# Side-chain swaps in a minibinder against a bacterial 2Fe-2S ferredoxin

An isoleucine on a surface loop stands out in this site on a bacterial 2Fe-2S ferredoxin, offering a hydrophobic side chain close to a strongly acidic helix. The binder is a helical protein of 77 residues. All structures and binding effects described here are model predictions, and experiments might show otherwise.

Target sequence: MKAINITFTFQDGQPDQTHVAAEGESVLDVALNNNIQLQHNCGGVCGCSTCHVYIEQGENDLPEISDAEEDFIDRAENPRINSRLACQCVVQGGTSDLVVRIPPQHFLGH

Starting binder: PPLASEEEIKEFIQRIKDFIKEQGLAETRAGAGALREFRKSLRKLVIQGKATLAALRKLLIKYKKLVLVLKKIEEAQ

A model of the two together, with the target as the first chain:
């Protein structure tokens, strides 16, 4: 079983954070396990576009994007060619270190 | 004609990604959408057993033309 580093950068200006990810963990899992704010209204199943992130490094080593994920990304705010849903970015045995950019999170008090 | 390998398929996806970036559309909805439609069309060819290198070349040409149209639309706004 192999571990990698995920470096999170933040579009809102928060300082970079680097955390260890084990095979089988998603980018979403790692973010939440390390108290990084990342919206995830669908509970980590590919049913919404809220865990939208940009993969700045390591995208080619992530699981192949599905048609379902493509459709949810189309609904995201500011999609880019390196957009993914964090819940779908599962670390595999061949995955290299990742750099993941977190877009602004629209968490409002109520 | 032989079917494209998994590595060759990834290479064609990278080629259209690079072209979208070269046209300045990498961070636009239009560019992201073009890549999405290219990948969907490519996956359809794979499922149908029609993803030969010739078919991928034709698909790449088609989507490069689309990207150039999208670039002109973006420049007009």
């Amino acid at each position: 079983m192999k571990a990698i580093n995920i470096t999170f950068t933040f579009q809102d200006g928060q300082p970079d954070q680097t955390h260890v990810a084990a095979e089988g963990e998603s980018v979403l899992d790692v973010a939440l396990n390390n108290n990084i704010q990342l919206q995830h209204n669908c509970g980590g199943v590919c049913g919404c576009s809220t865990c939208h992130v940009y993969i700045e490094q390591g995208e080619n080593d992530l699981p192949e994007i599905s048609d379902a994920e493509e459709d949810f990304i189309d609904r995201a705010e500011n999609p880019r060619i390196n957009s993914r849903l964090a819940c779908q970015c599962v670390v595999q045995g061949g995955t290299s270190d990742l750099v993941v950019r977190i877009p602004p999170q629209h968490f409002l008090g109520h | 004609p032989p079917l494209a390998s998994e590595e060759e398929i990834k290479e064609f996806i990278q080629r259209i990604k690079d072209f979208i970036k070269e046209q300045g559309l990498a961070e636009t909805r239009a560019g992201a959408g073009a890549l999405r439609e290219f990948r969907k069309s490519l996956r359809k060819l794979v499922i149908q057993g029609k993803a030969t290198l010739a078919a991928l070349r034709k698909l790449l040409i088609k989507y490069k033309k689309l990207v150039l149209v999208l670039k002109k639309i973006e420049e007009a706004q």

That isoleucine is target Ile81. In the starting complex, binder Ile20, Ala26 and Leu35 surround it, while Glu27, Arg29 and Ala32 meet neighbouring target residues. Arg36, Arg39, Lys40 and Arg43, on the binder's second helix, face the target's acidic stretch from Asp67 to Asp74. Each variant is built on the best design so far, called the template, and compared with it. All swaps are in the binder.

## L35F, R36I and K64M

In the prediction, L35F, R36I and K64M together appear to boost binding. On helix 2, Phe35 takes over leucine's contact with target Ile81, offering a broader nonpolar face. Ile36 gives up arginine's salt bridge to target Asp74 but still rests against it and Glu70. Position 64, on helix 3, has no lasting target contact either way.

Elsewhere, binder Lys17 now touches target Ile81, Arg29 gains a hydrogen bond to the Glu77 backbone, and Lys40 packs against Glu70. Better packing may outweigh the lost charge pair, although no swap can be credited individually. This variant becomes the template.

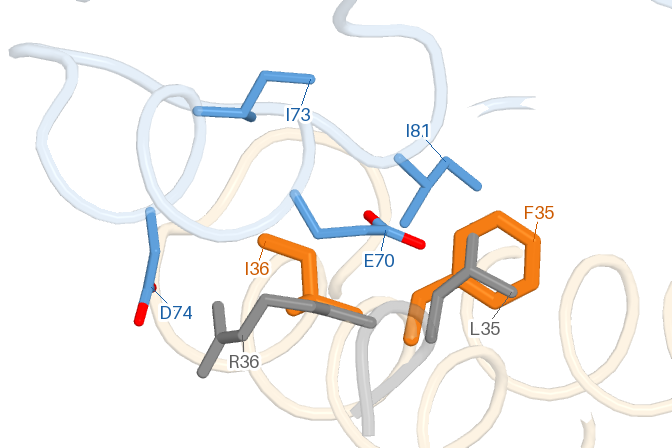
R36I and L35F near target Glu70, Ile73, Asp74 and Ile81, with old side chains in gray, new ones in orange and target residues in blue. Only one of the repeated predictions is pictured each time, with dashes for its possible hydrogen bonds; the text counts only contacts that most of the models share.

## K17R, T28M and F35R

The K17R, T28M and F35R variant is predicted to be much less able to bind, and has no reliable placement on the target. Arg17 preserves the charge that pairs with target Glu59, and Thr28 only grazes target Pro79. F35R is therefore a plausible culprit, since it puts a charge where a ring meets target Ile81. The template is retained.

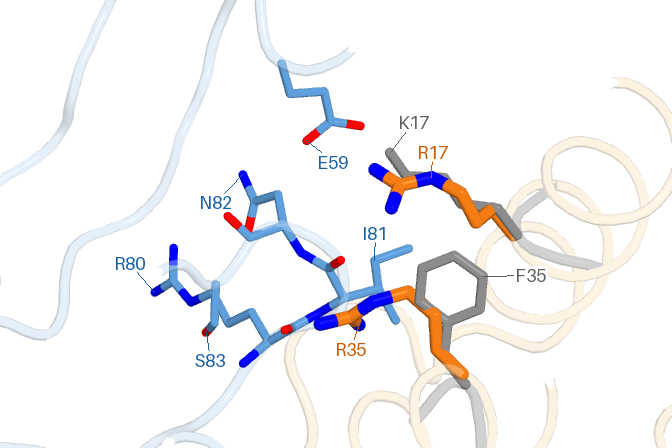
K17R and F35R laid onto the template's pose, with target Glu59 and Arg80 to Ser83.

## E27Y, G33N and R43N

With the template as the baseline, E27Y, G33N and R43N sharply lower predicted affinity, leaving the docking uncertain. Tyrosine cannot reproduce the salt bridge from loop residue Glu27 to target Arg80. Asparagine lacks the reach and charge with which Arg43 engages target Asp67, Glu70 and the Ile65 backbone. G33N also adds bulk beside target Asp74. None is carried forward.

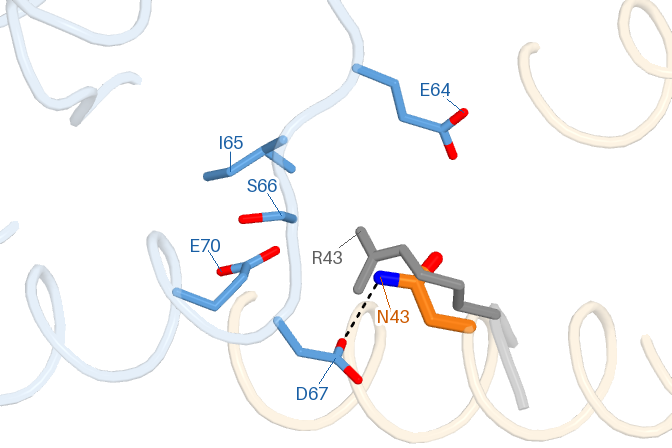
R43N beside target Glu64 to Asp67 and Glu70.

## R29N, A32L and R39Y

According to the model, R29N, A32L and R39Y severely compromise binding, and no dependable complex emerges. In the template, Arg29 donates hydrogen bonds to the target backbone, Ala32 lies against target Pro79 and Arg80, and Arg39 pairs with target Glu70. The swaps shorten the first, enlarge the second and neutralize the third, so any could contribute. All are dropped.

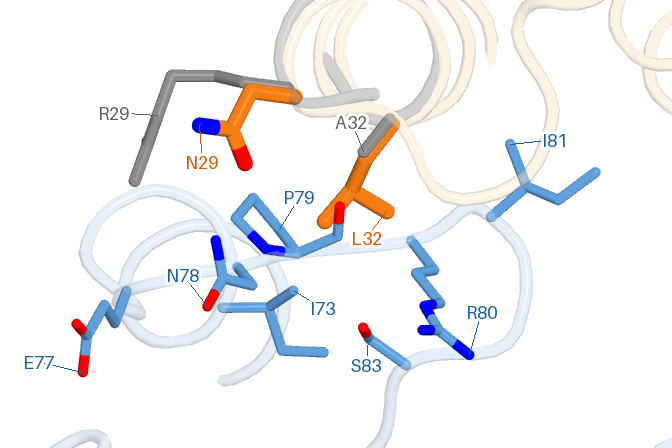
R29N and A32L overlaid on the template's pose, with target Ile73, Glu77 to Ile81 and Ser83.

## R29T

The R29T variant is expected to bind far less well, and its position on the target is unresolved. This single swap isolates Arg29, which lies against target Pro79 and hydrogen-bonds to the backbone of Asp74, Ala76 and Glu77. A long side chain ending in several donors can reach these carbonyls at once, whereas threonine presumably cannot. Arg29 stays.

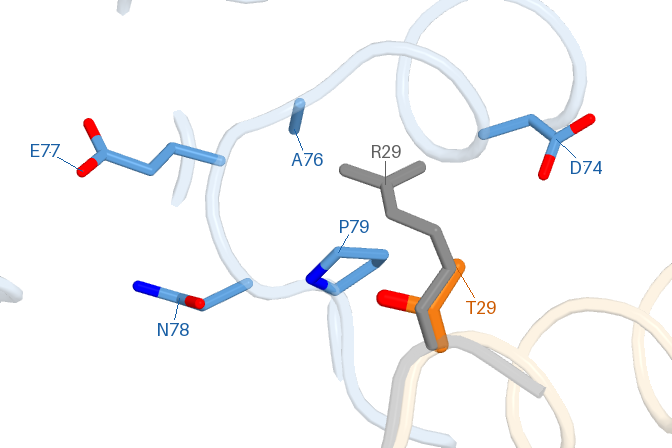
R29T with target Asp74 and Ala76 to Pro79.

## L59V

Relative to the template, L59V raises predicted affinity. Neither leucine nor valine at this helix 3 position makes a persistent target contact, but binder Ile36 now also packs against target Ile73. The smaller residue may subtly change how the helices settle, although the contacts establish no mechanism. This variant becomes the template.

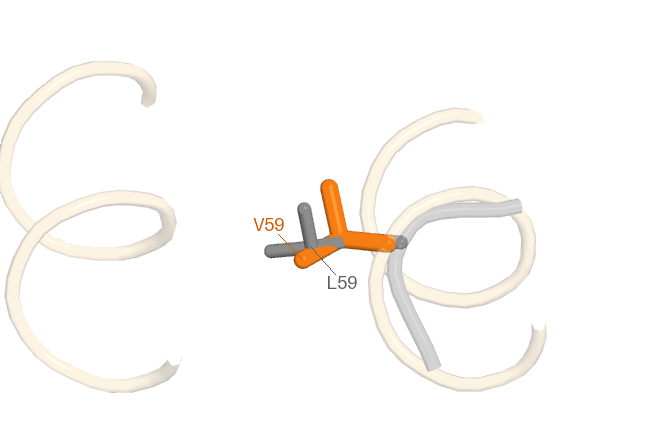
L59V, with no target residue close enough to be drawn.

## K17E, K21I, E27Q and A32P

In the prediction, K17E, K21I, E27Q and A32P greatly weaken binding, with no trustworthy arrangement of the chains. Glu17 would repel lysine's former partner, target Glu59, and Gln27 lacks the charge to pair with target Arg80. Ile21 replaces a lysine touching target Ile81, while Pro32 may distort helix 2 where it meets the target loop. The template is unchanged.

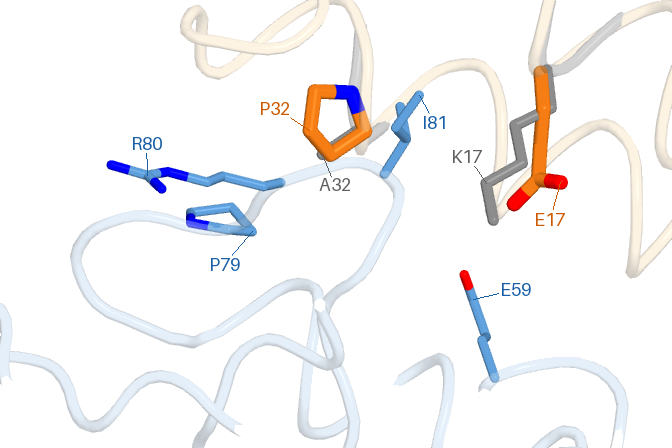
A32P and K17E laid onto the template's pose, with target Glu59 and Pro79 to Ile81.

## I16H, L42V, L53P and K58I

The I16H, L42V, L53P and K58I variant is predicted to be better able to bind. The swaps span all three helices, and none of these positions holds a stable target contact before or after. An effect through the binder's own fold is possible, but the contacts do not explain the gain. All four enter the template.

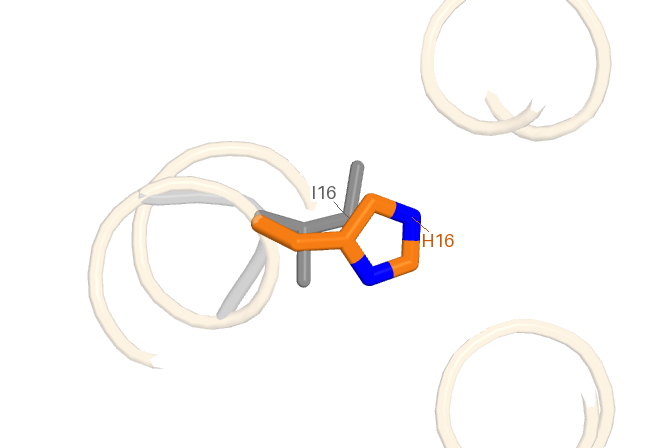
I16H, with no target residue near enough to show.

## R15L, F35K and V59A

Against the template, R15L, F35K and V59A greatly reduce predicted affinity. The binder docks differently, with Lys35 forming a salt bridge to target Asp74 in place of phenylalanine's packing on Ile81. Positions 15 and 59 stay clear of the target. The new charge pair may be a poor substitute for hydrophobic contact, though the other swaps could affect the fold. The variant is set aside.

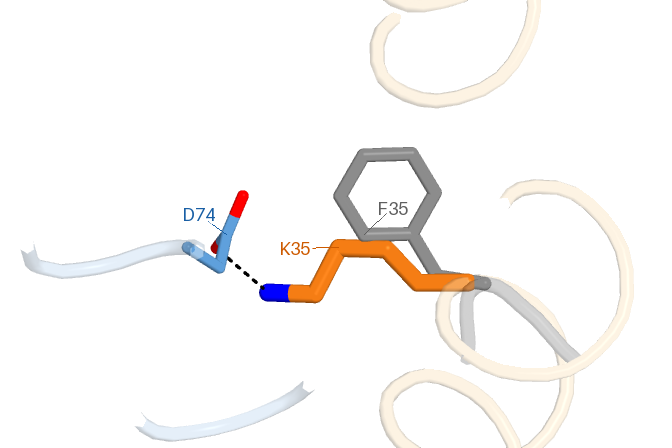
F35K and target Asp74, with the old binder laid onto the new pose.

## E37K

According to the model, E37K appears to be neutral for binding. Glu37 on helix 2 sits near the like-charged target Asp74, so lysine might seem a better match. Lys37 forms no lasting target contact, however, and any repulsion it relieves is probably weak. The template keeps Glu37.

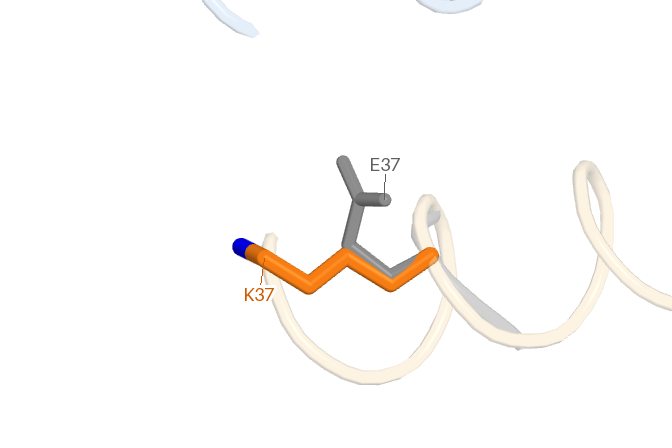
E37K, with no target residue close enough to be drawn.

## R29N, G31W, A32I and F35M

The R29N, G31W, A32I and F35M variant is expected to bind much more poorly, and cannot be placed with confidence. Losing Arg29 could suffice, judging from R29T. In addition, Trp31 and Ile32 may crowd the target's Pro79 to Ile81 segment, where the template has tiny residues, and flexible Met35 replaces the ring against Ile81. None is kept.

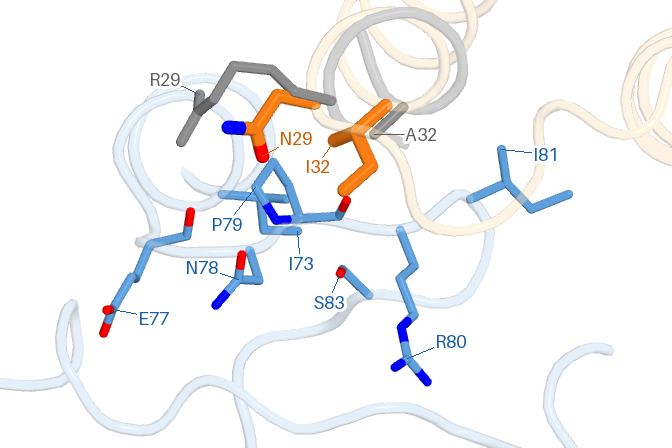
R29N and A32I overlaid on the template's pose, with target Ile73, Glu77 to Ile81 and Ser83.

## Q48E

With the template as the baseline, Q48E leaves predicted affinity about the same. Neither residue at this helix 2 position engages the target, so the added negative charge is probably too distant from the acidic surface to matter. Gln48 is retained.

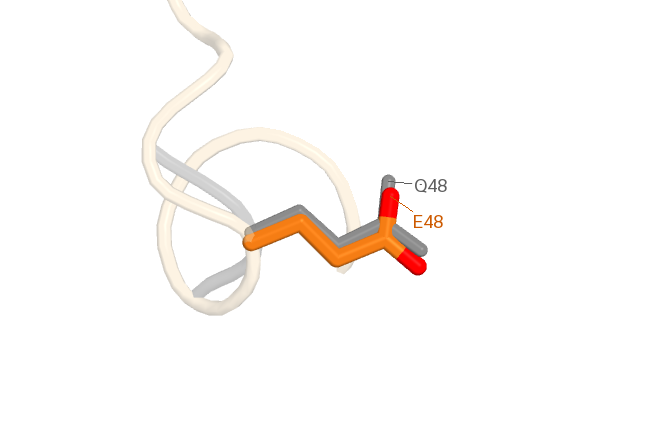
Q48E, with no target residue near enough to show.

## A32G, I36L, R39G and K40E

In the prediction, A32G, I36L, R39G and K40E badly impair binding, and the docking becomes unreliable. The glycines remove Ala32's packing on the target loop and Arg39's salt bridge to target Glu70, and may loosen helix 2. Glu40 sets a negative charge against target Asp71, lysine's former partner, while Leu36 reshapes the contact with target Ile73. The template stands.

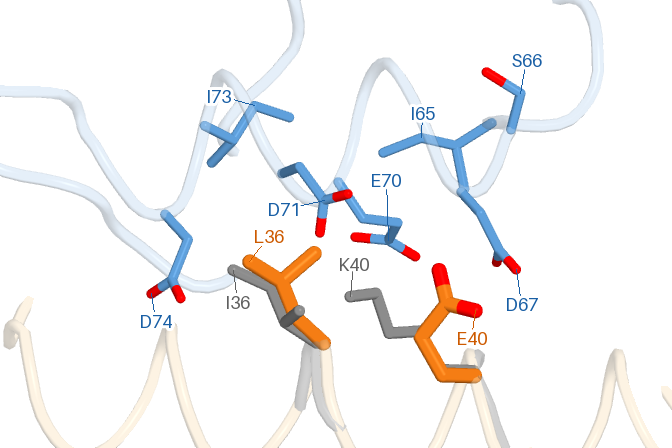
I36L and K40E laid onto the template's pose, with target Ile65 to Asp67, Glu70, Asp71, Ile73 and Asp74.

## K17N, E27H, R29G and K40H

The K17N, E27H, R29G and K40H variant is predicted to be far less able to bind, with no well-defined complex. Asparagine and largely uncharged histidines replace the residues that form salt bridges to target Glu59, Arg80 and Asp71. Gly29 also has no side chain to reach the target backbone. These losses cannot be separated, and the swaps are discarded.

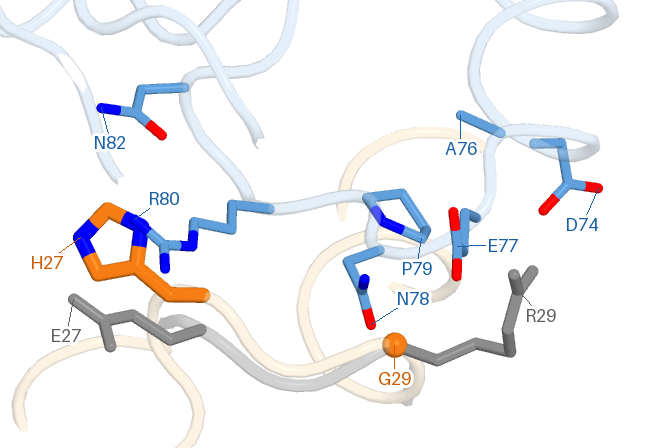
R29G and E27H overlaid on the template's pose, with target Asp74, Ala76 to Arg80 and Asn82.

## K17L, I20S, A26M and K40M

Relative to the template, K17L, I20S, A26M and K40M steeply lower predicted affinity, and the binding mode is uncertain. Leu17 and Met40 cannot form salt bridges to target Glu59 and Asp71. Ser20 offers target Ile81 less nonpolar surface, and Met26 adds bulk where the binder loop makes a backbone hydrogen bond to that same residue. None is adopted.

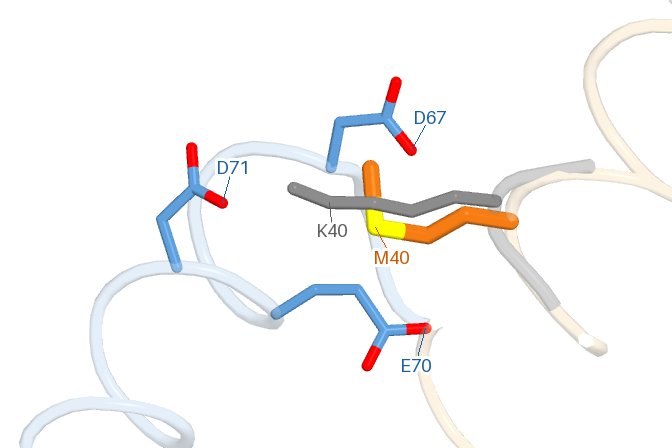
K40M laid onto the template's pose, with target Asp67, Glu70 and Asp71.

## R29E, F35T, I36V and R43W

According to the model, R29E, F35T, I36V and R43W strongly compromise binding, leaving no credible docked structure. Glu29 would present acceptors to target carbonyls that need donors, and Trp43 cannot pair with target Asp67 or Glu70. The smaller Thr35 and Val36 would probably cover less of target Ile81 and Ile73. The template is retained.

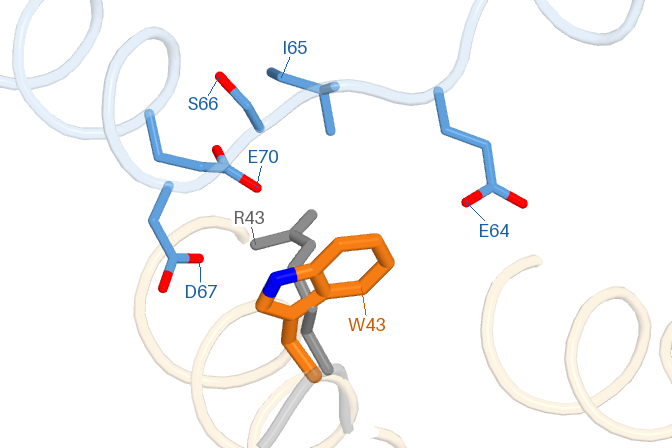
R43W overlaid on the template's pose, with target Glu64 to Asp67 and Glu70.

## Q14M, F35T and I36M

The Q14M, F35T and I36M variant is expected to bind far more weakly, again without a dependable placement. Gln14 on helix 1 only brushes target Asn60, so suspicion falls on helix 2. There, small, polar Thr35 replaces the ring on target Ile81, and unbranched Met36 may fit less snugly against target Glu70, Ile73 and Asp74. All three are dropped.

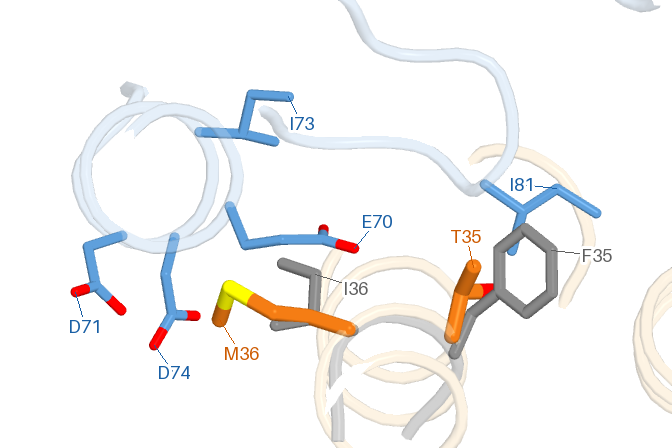
I36M and F35T laid onto the template's pose, with target Glu70, Asp71, Ile73, Asp74 and Ile81.

## K17L, A26G, G33A and I36K

Against the template, K17L, A26G, G33A and I36K cause a large fall in predicted affinity, with the chains' arrangement left in doubt. Leu17 forfeits the salt bridge to target Glu59, Gly26 removes a methyl group from target Ile81, and Ala33 adds one near target Asp74. Lys36 might suit the nearby acids, as the starting arginine does, but replaces isoleucine's packing on target Ile73. The template is unchanged.

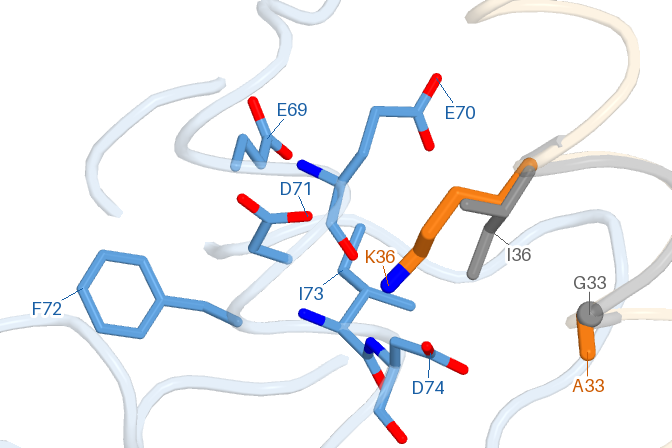
I36K and G33A overlaid on the template's pose, with target Glu69 to Asp74.

## The final design

The best design overall carries I16H, L35F, R36I, L42V, L53P, K58I, L59V and K64M. It is predicted to bind far better than the starting binder, with a confidently modelled interface.

Final binder: PPLASEEEIKEFIQRHKDFIKEQGLAETRAGAGAFIEFRKSVRKLVIQGKATPAALRIVLIKYMKLVLVLKKIEEAQ

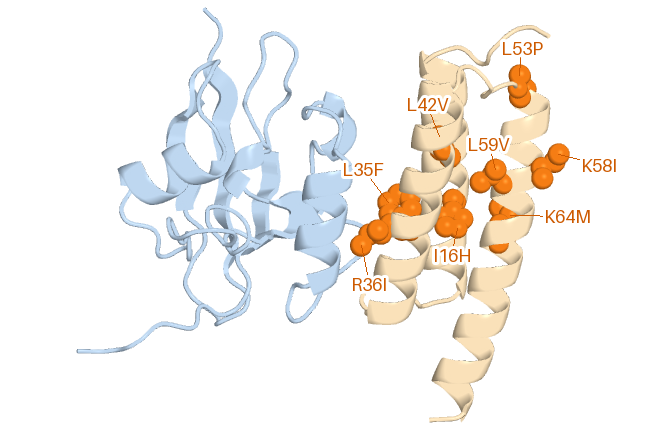
The whole final complex, with the target in pale blue, the binder in pale orange and side chains that differ from the start as orange spheres.

## What this target wants from a binder

The predictions favor nonpolar cover for target Ile81, supplied by binder Ile20, Ala26 and Phe35 with help from Lys17 and Lys21, and a branched hydrophobe at 36 against target Ile73. Arg29 has the clearest individual support, probably because its long side chain reaches several target carbonyls.

Around this core, the favored designs match charges: binder Lys17 with target Glu59, Glu27 with Arg80, Arg39 with Glu70, Lys40 with Asp71, and Arg43 with Asp67 and Glu70. Residues 26 and 31 to 33 remain small where the chains approach closely.

The predictions argue against shortening Arg29, placing charged or small polar residues at 35, crowding the target loop, and stripping away several salt bridges at once. Except at position 29, these cautions rest on combined swaps. Charge changes at the peripheral positions 37 and 48 make little computed difference, whereas swaps away from the interface, such as L59V, can improve predicted binding.